Researcher: A lysine on one of the target's strands stands out at this site, forming salt bridges with two binder aspartates. The target is S-(hydroxymethyl)glutathione synthase from Bacilli, possibly one domain of it, and the design is a 77-residue minibinder.

Target sequence: MLKGSCLCKAVTYTLDEELSELVFCHCSFCRKATASAYTVNAKVSSKNLVLHGKEKLVTYSSSPGKQRYYCQNCHSQIFTVQENIPEVCALKLGTIDECNQNLQTIPKRHIFQDPAFSWLLDK

Starting binder: LDDILKEFFGDYDSEEAKEAMRAVLKEQVKKYAKRKGLGDKLKVKDYSKEELREIIRENKPEFIDVLSDFMHFSPKG

Predicted structure:
Amino acid sequence: MLKGSCLCKAVTYTLDEELSELVFCHCSFCRKATASAYTVNAKVSSKNLVLHGKEKLVTYSSSPGKQRYYCQNCHSQIFTVQENIPEVCALKLGTIDECNQNLQTIPKRHIFQDPAFSWLLDK
Amino acid sequence: LDDILKEFFGDYDSEEAKEAMRAVLKEQVKKYAKRKGLGDKLKVKDYSKEELREIIRENKPEFIDVLSDFMHFSPKG
């Protein structure tokens, strides 16, 4: 069982699925969408993500066919969807409140790292 | 077309990823035509391979944005 929420708690969720991989995306859109060095993502089945307060979500189309879902009040990004594969979404794991699965042991992958922005990392 | 996209972003196992990249290119071609005043060159087929390479090169972040949700694309296996 994994649970999470936006900053203001107007949007909460539960996920009835174990995570198989964590993806750390360093692309510029992920950085700008969160004002952070990267997003931490898990590809999950949309049917297993149960949202509460979803009327408080707004979307931003960052690219054709891609929607980023944010809390309209506090602007936390909760997940993204590619419209041609609506049965999965990319859950933004910075929003986790609790997780019963040991995430330390699952595979992790960094994608789209940019050497020009390495200073965003602590080293 | 897929050859050019493969040139920039690698080979993908997913037809859905290829479809998503093609959708980005279609939109970028329309935007390019509008910015350059090329009102009758609104479709991908209206452009040479060299022109398409330039359009893709100028808009790589948008293609990467789309590809990030397909997590299993080719660059690192």

How do they meet?

Modeller: Every structure and outcome here is a computed prediction, not an assay result. That lysine is target K66, paired with D65 and D69 on the binder's third helix. The same helix lies against target F29 and F112, while the second helix reaches target P64, N84 and I85.

Researcher: The first step is D69L+M71W, both in the third helix. How does it fare?

Modeller: The modelled interface is about as good as before. Binder D69 trades its salt bridge to target K66 and hydrogen bond to T80 for leucine packing against V81, Q82, I85 and A90. Binder position 71 loses its backbone hydrogen bond to target R109. Gains and losses may cancel, and the starting design remains the current lead.

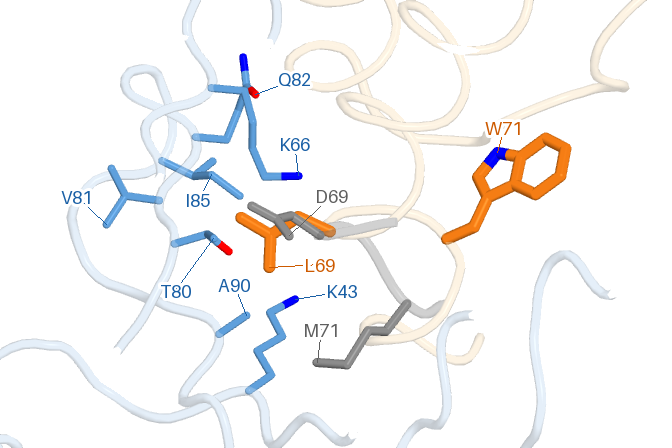
D69L+M71W is shown with old side chains in gray, new ones in orange, and target residues including K66, T80 and I85 in blue. Throughout, dashed lines are the polar contacts of just the one model drawn; the text goes by what most predictions agree on, which may be fewer bonds.

Researcher: What about E19V, in the second helix?

Modeller: The calculation has no real preference. Glutamate and valine both only graze target N84, and the mutation is not kept.

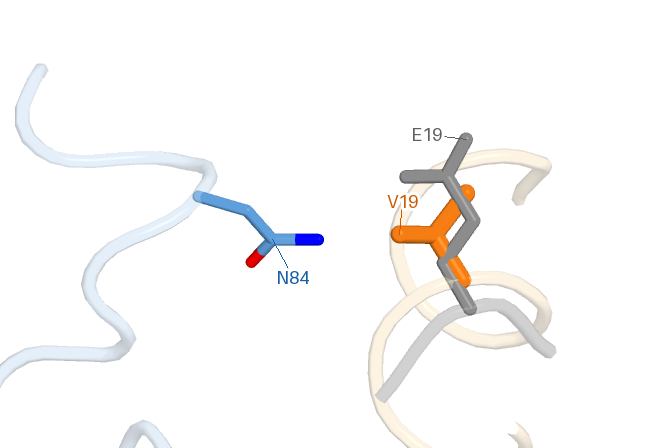
E19V is shown beside target N84.

Researcher: And M71Q?

Modeller: The modelled interface holds level. Glutamine keeps the backbone hydrogen bond to target R109, which needs no particular side chain, and adds packing against K43 without evident benefit. Methionine stays.

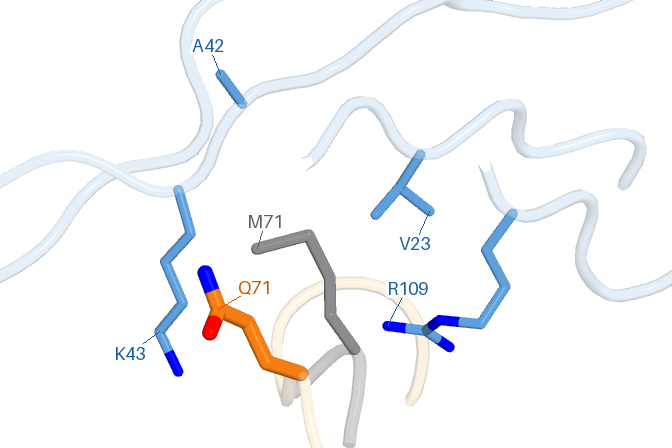
M71Q is shown with target V23, A42, K43 and R109.

Researcher: What does E27Y do in the second helix?

Modeller: It is favored by the calculation and joins the current lead. Both side chains rest against target P64, in a loop. An aromatic face probably suits the nonpolar proline ring better than a charged glutamate does.

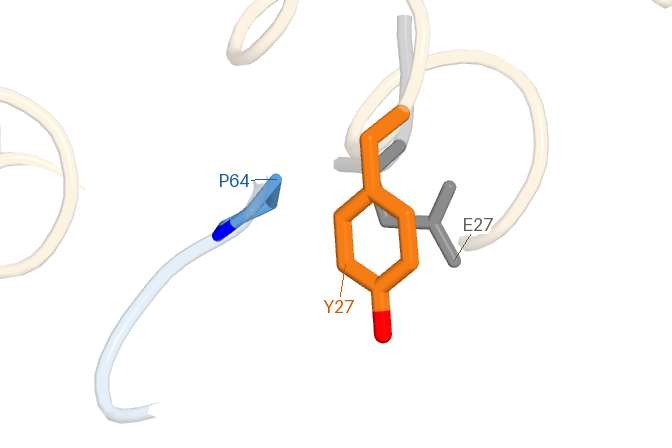
E27Y is shown beside target P64.

Researcher: How does F73Y compare, in the third helix?

Modeller: It makes little difference to the calculation. Phenylalanine lies against target F112, whereas tyrosine only brushes K43. The contacts don't explain why that exchange costs so little. Phenylalanine stays.

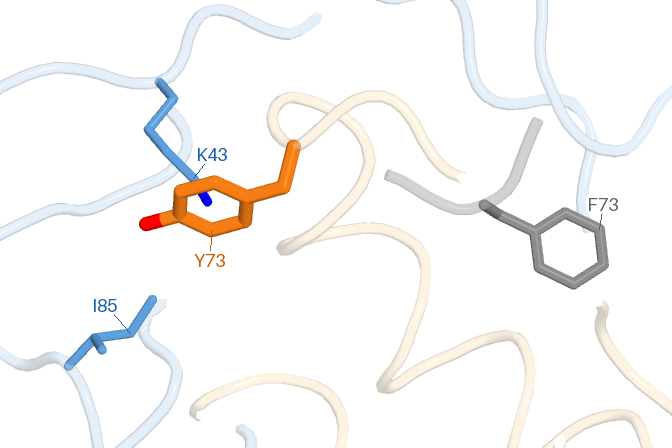
F73Y is shown near target K43 and I85, with the old binder laid onto the new pose.

Researcher: And the same substitution a turn earlier, F70Y?

Modeller: The modelled interface deteriorates, so the mutation is dropped. Tyrosine preserves the packing against target Q82 and I85 and adds a hydrogen bond to N84, but binder E19 loses its own bond to that asparagine. The hydroxyl may be displacing an existing partner.

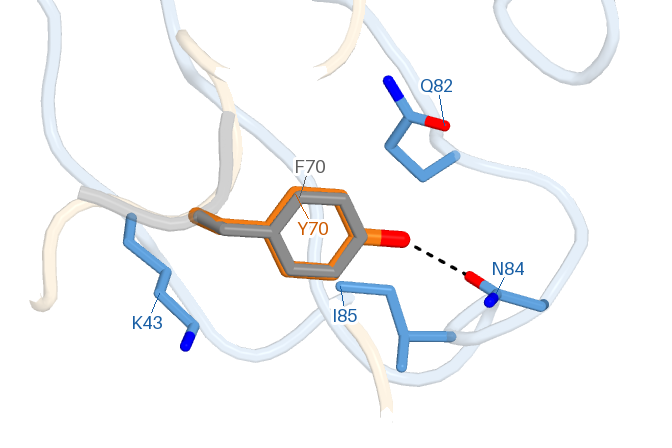
F70Y is shown with target K43, Q82, N84 and I85.

Researcher: What happens with M71L?

Modeller: The calculation rates it about even with the current lead, which keeps methionine. There, methionine touches target V23 and K43, while leucine leans on F112 instead. Both make the backbone hydrogen bond to target R109, and the position seems tolerant of different side chains.

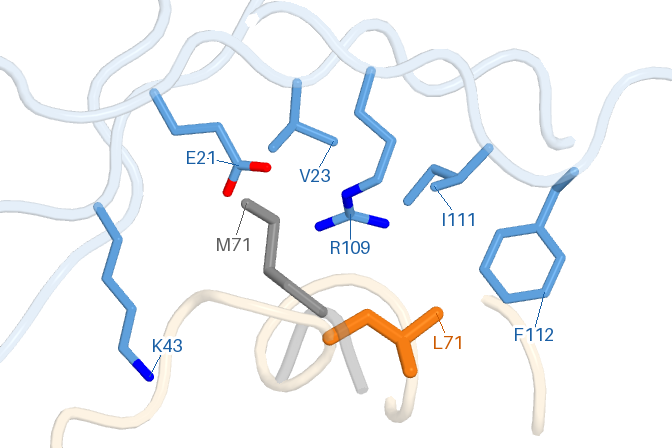
M71L is shown among target V23, K43, R109 and F112.

Researcher: How about A20N, in the second helix?

Modeller: This mutation is disfavored by the calculation. Alanine hardly reaches target Q82 and N84, while asparagine hydrogen-bonds to both, and binder D65 gains a bond to the backbone of target S63. The added contacts don't explain the outcome, though stripping water from an amide may cost more than they repay. Alanine stays.

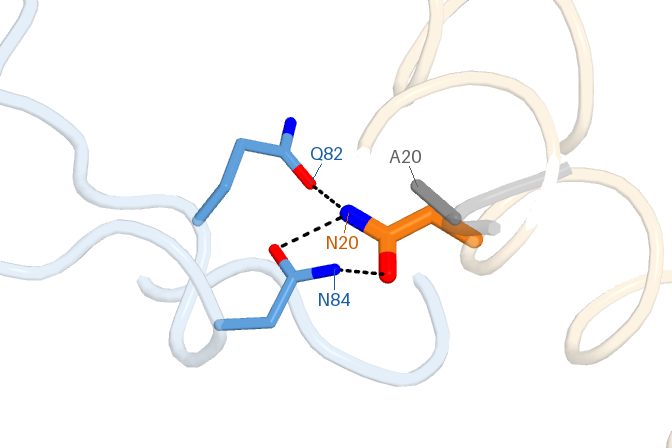
A20N is shown with target Q82 and N84.

Researcher: What comes of P61D, in the third helix?

Modeller: The modelled interface is essentially no better or worse. Aspartate sits against target F29, as proline does, and adds a hydrogen bond to S28, perhaps worth little in competition with water. The current lead retains proline.

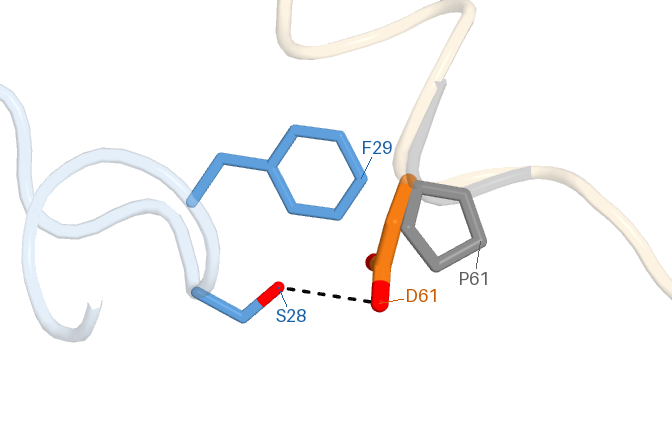
P61D is shown beside target S28 and F29.

Researcher: And K76V, in the loop at the binder's end?

Modeller: It is strongly disfavored by the calculation and is discarded. The lysine has no persistent contact with the target, yet the valine variant cannot be placed reliably at all. No specific interaction accounts for this.

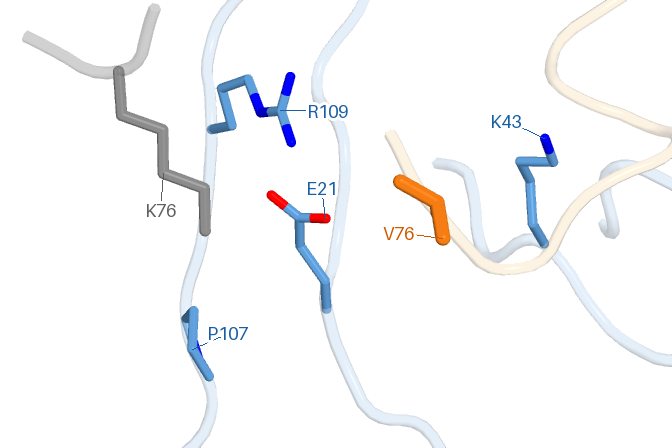
K76V is shown near target E21, K43, P107 and R109, with the variant laid onto the earlier design's pose.

Researcher: What about V29I, in the second helix?

Modeller: The calculation is indifferent. Neither side chain consistently reaches the target, so the extra carbon presumably has nothing to offer it. Valine stays.

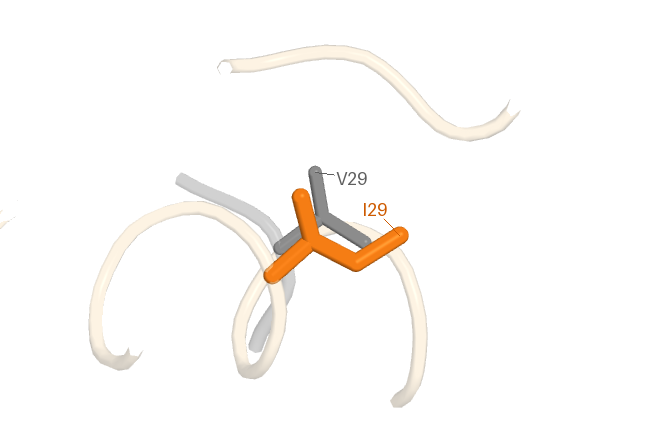
V29I is shown with no target residue close enough to draw.

Researcher: How does H72V fare, in the third helix?

Modeller: The modelled interface improves greatly, and this becomes the current lead. Histidine has no stable contact, whereas valine nestles against target V23, N41, A42 and K43. Neighbouring binder F73 also gains packing against target Q82, C89 and A90. A compact nonpolar side chain seems to let this end of the helix settle onto the target's strands.

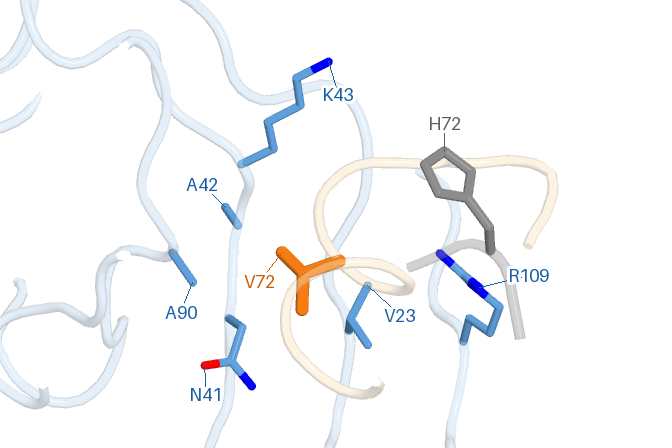
H72V is shown with target V23, N41, A42 and K43, the old binder laid onto the new pose.

Researcher: What about E16H+E62H, in the second and third helices respectively?

Modeller: The pair is favored by the calculation, and both mutations carry forward. Binder H16 keeps the glutamate's contacts with target N84 and I85, adding packing against N84 and a hydrogen bond to its backbone. Binder H62 still touches target F29 and keeps its backbone bond to S63, but exchanges packing against S63 for hydrogen bonds to that serine and the backbone of S62.

Elsewhere, binder P75 meets target R109, while binder F73 and S74 lose backbone bonds to target K43 and R109. Histidine's ability to both pack and hydrogen-bond may help, but neither mutation can be credited alone.

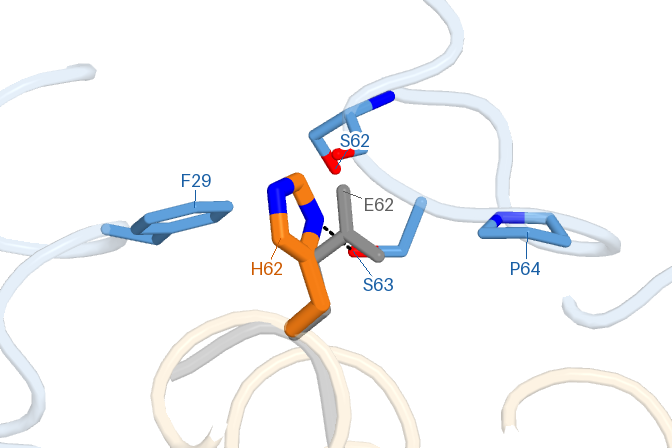
E62H is shown with target F29, S62, S63 and P64.

Researcher: What does V72Q do?

Modeller: The modelled interface deteriorates sharply, so valine stays. Glutamine still touches target V23 and N41 but loses A42 and K43. Binder H16 also loses its bond to the backbone of target N84, and binder P75 its packing against target R109. A long polar side chain probably fits this spot poorly.

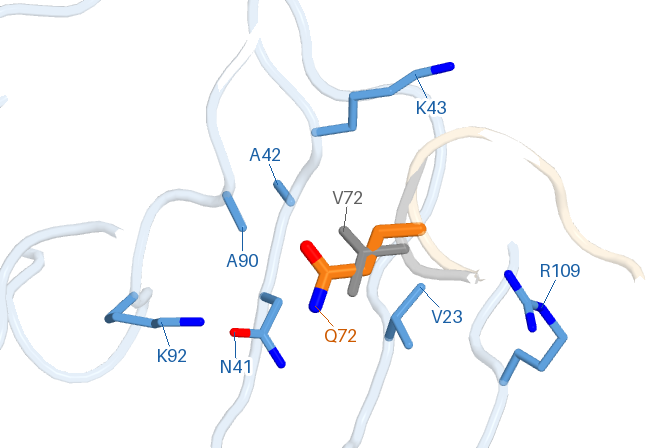
V72Q is shown among target V23, N41, A42 and K43.

Researcher: And V72L?

Modeller: The calculation strongly disfavors it, and it is set aside. Leucine keeps all of valine's partners and adds target A90. Binder F73 regains its backbone bond to target K43, while binder P75 loses target R109. Those contacts alone don't explain so large a drop. Since histidine, glutamine and leucine all trail valine, small size or branching near the backbone probably matters beyond hydrophobicity.

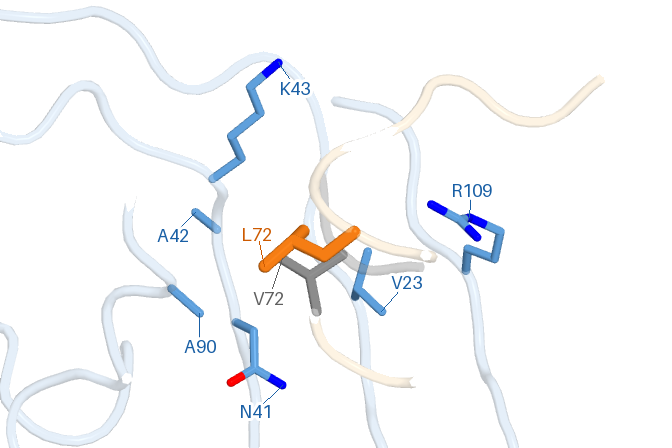
V72L is shown with target V23, N41, A42, K43 and A90.

Researcher: How about F73E+P75W, in the third helix and the loop after it?

Modeller: The modelled interface deteriorates badly, and neither mutation is kept. Binder F73 fits against target K43, Q82, I85, V88, C89 and A90, whereas glutamate merely skims R109. Tryptophan contacts target K43 in place of proline's R109. Binder V72 loses target A42, and binder H16 its bond to the backbone of target N84. Vacating a largely nonpolar patch is a plausible cause, but this step doesn't separate the two mutations.

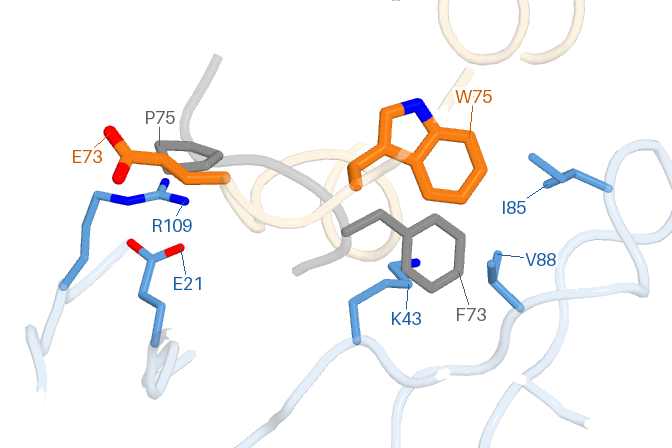
F73E+P75W is shown near target K43, I85, V88 and R109, with the old binder laid onto the new pose.

Researcher: Which design ranks highest overall?

Modeller: The one carrying E16H+E27Y+E62H+H72V. It is strongly favored over the start by the calculation, and its interface is predicted with confidence.

Final binder: LDDILKEFFGDYDSEHAKEAMRAVLKYQVKKYAKRKGLGDKLKVKDYSKEELREIIRENKPHFIDVLSDFMVFSPKG

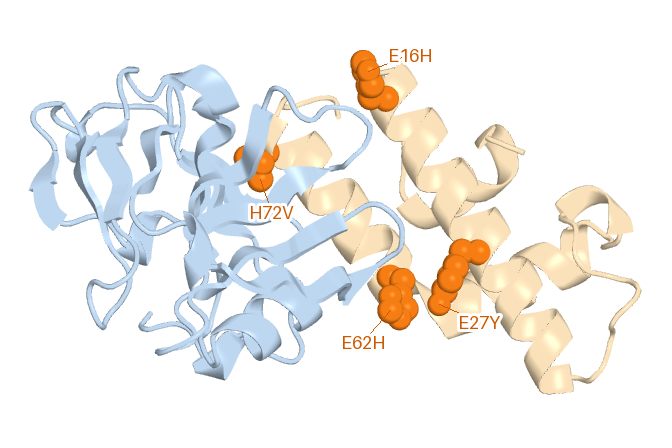
The whole final complex is shown with the target pale blue, the binder pale orange, and side chains that differ from the start as orange spheres.

Researcher: So what does this target want from a binder?

Modeller: The predictions favor a third helix with both a polar anchor and close nonpolar packing. Binder D65, never varied here, forms salt bridges with target K66 and R68. Binder D69 supports it, though leucine there is tolerated alongside M71W. The clearest preference is for compact valine at binder position 72, against target V23 and N41 to K43, with binder F73 covering the adjacent patch around target I85 to A90.

The calculation also favors tyrosine at binder position 27 against target P64, and histidines at 16 and 62, taken together, near target N84 and S63. Binder position 71 accepts several side chains.

On the binder, the predictions argue against larger residues at 72, tyrosine at 70, asparagine at 20, valine at 76 and the F73E+P75W pair. At this site, an extra hydrogen bond or contact does not by itself mean better predicted binding.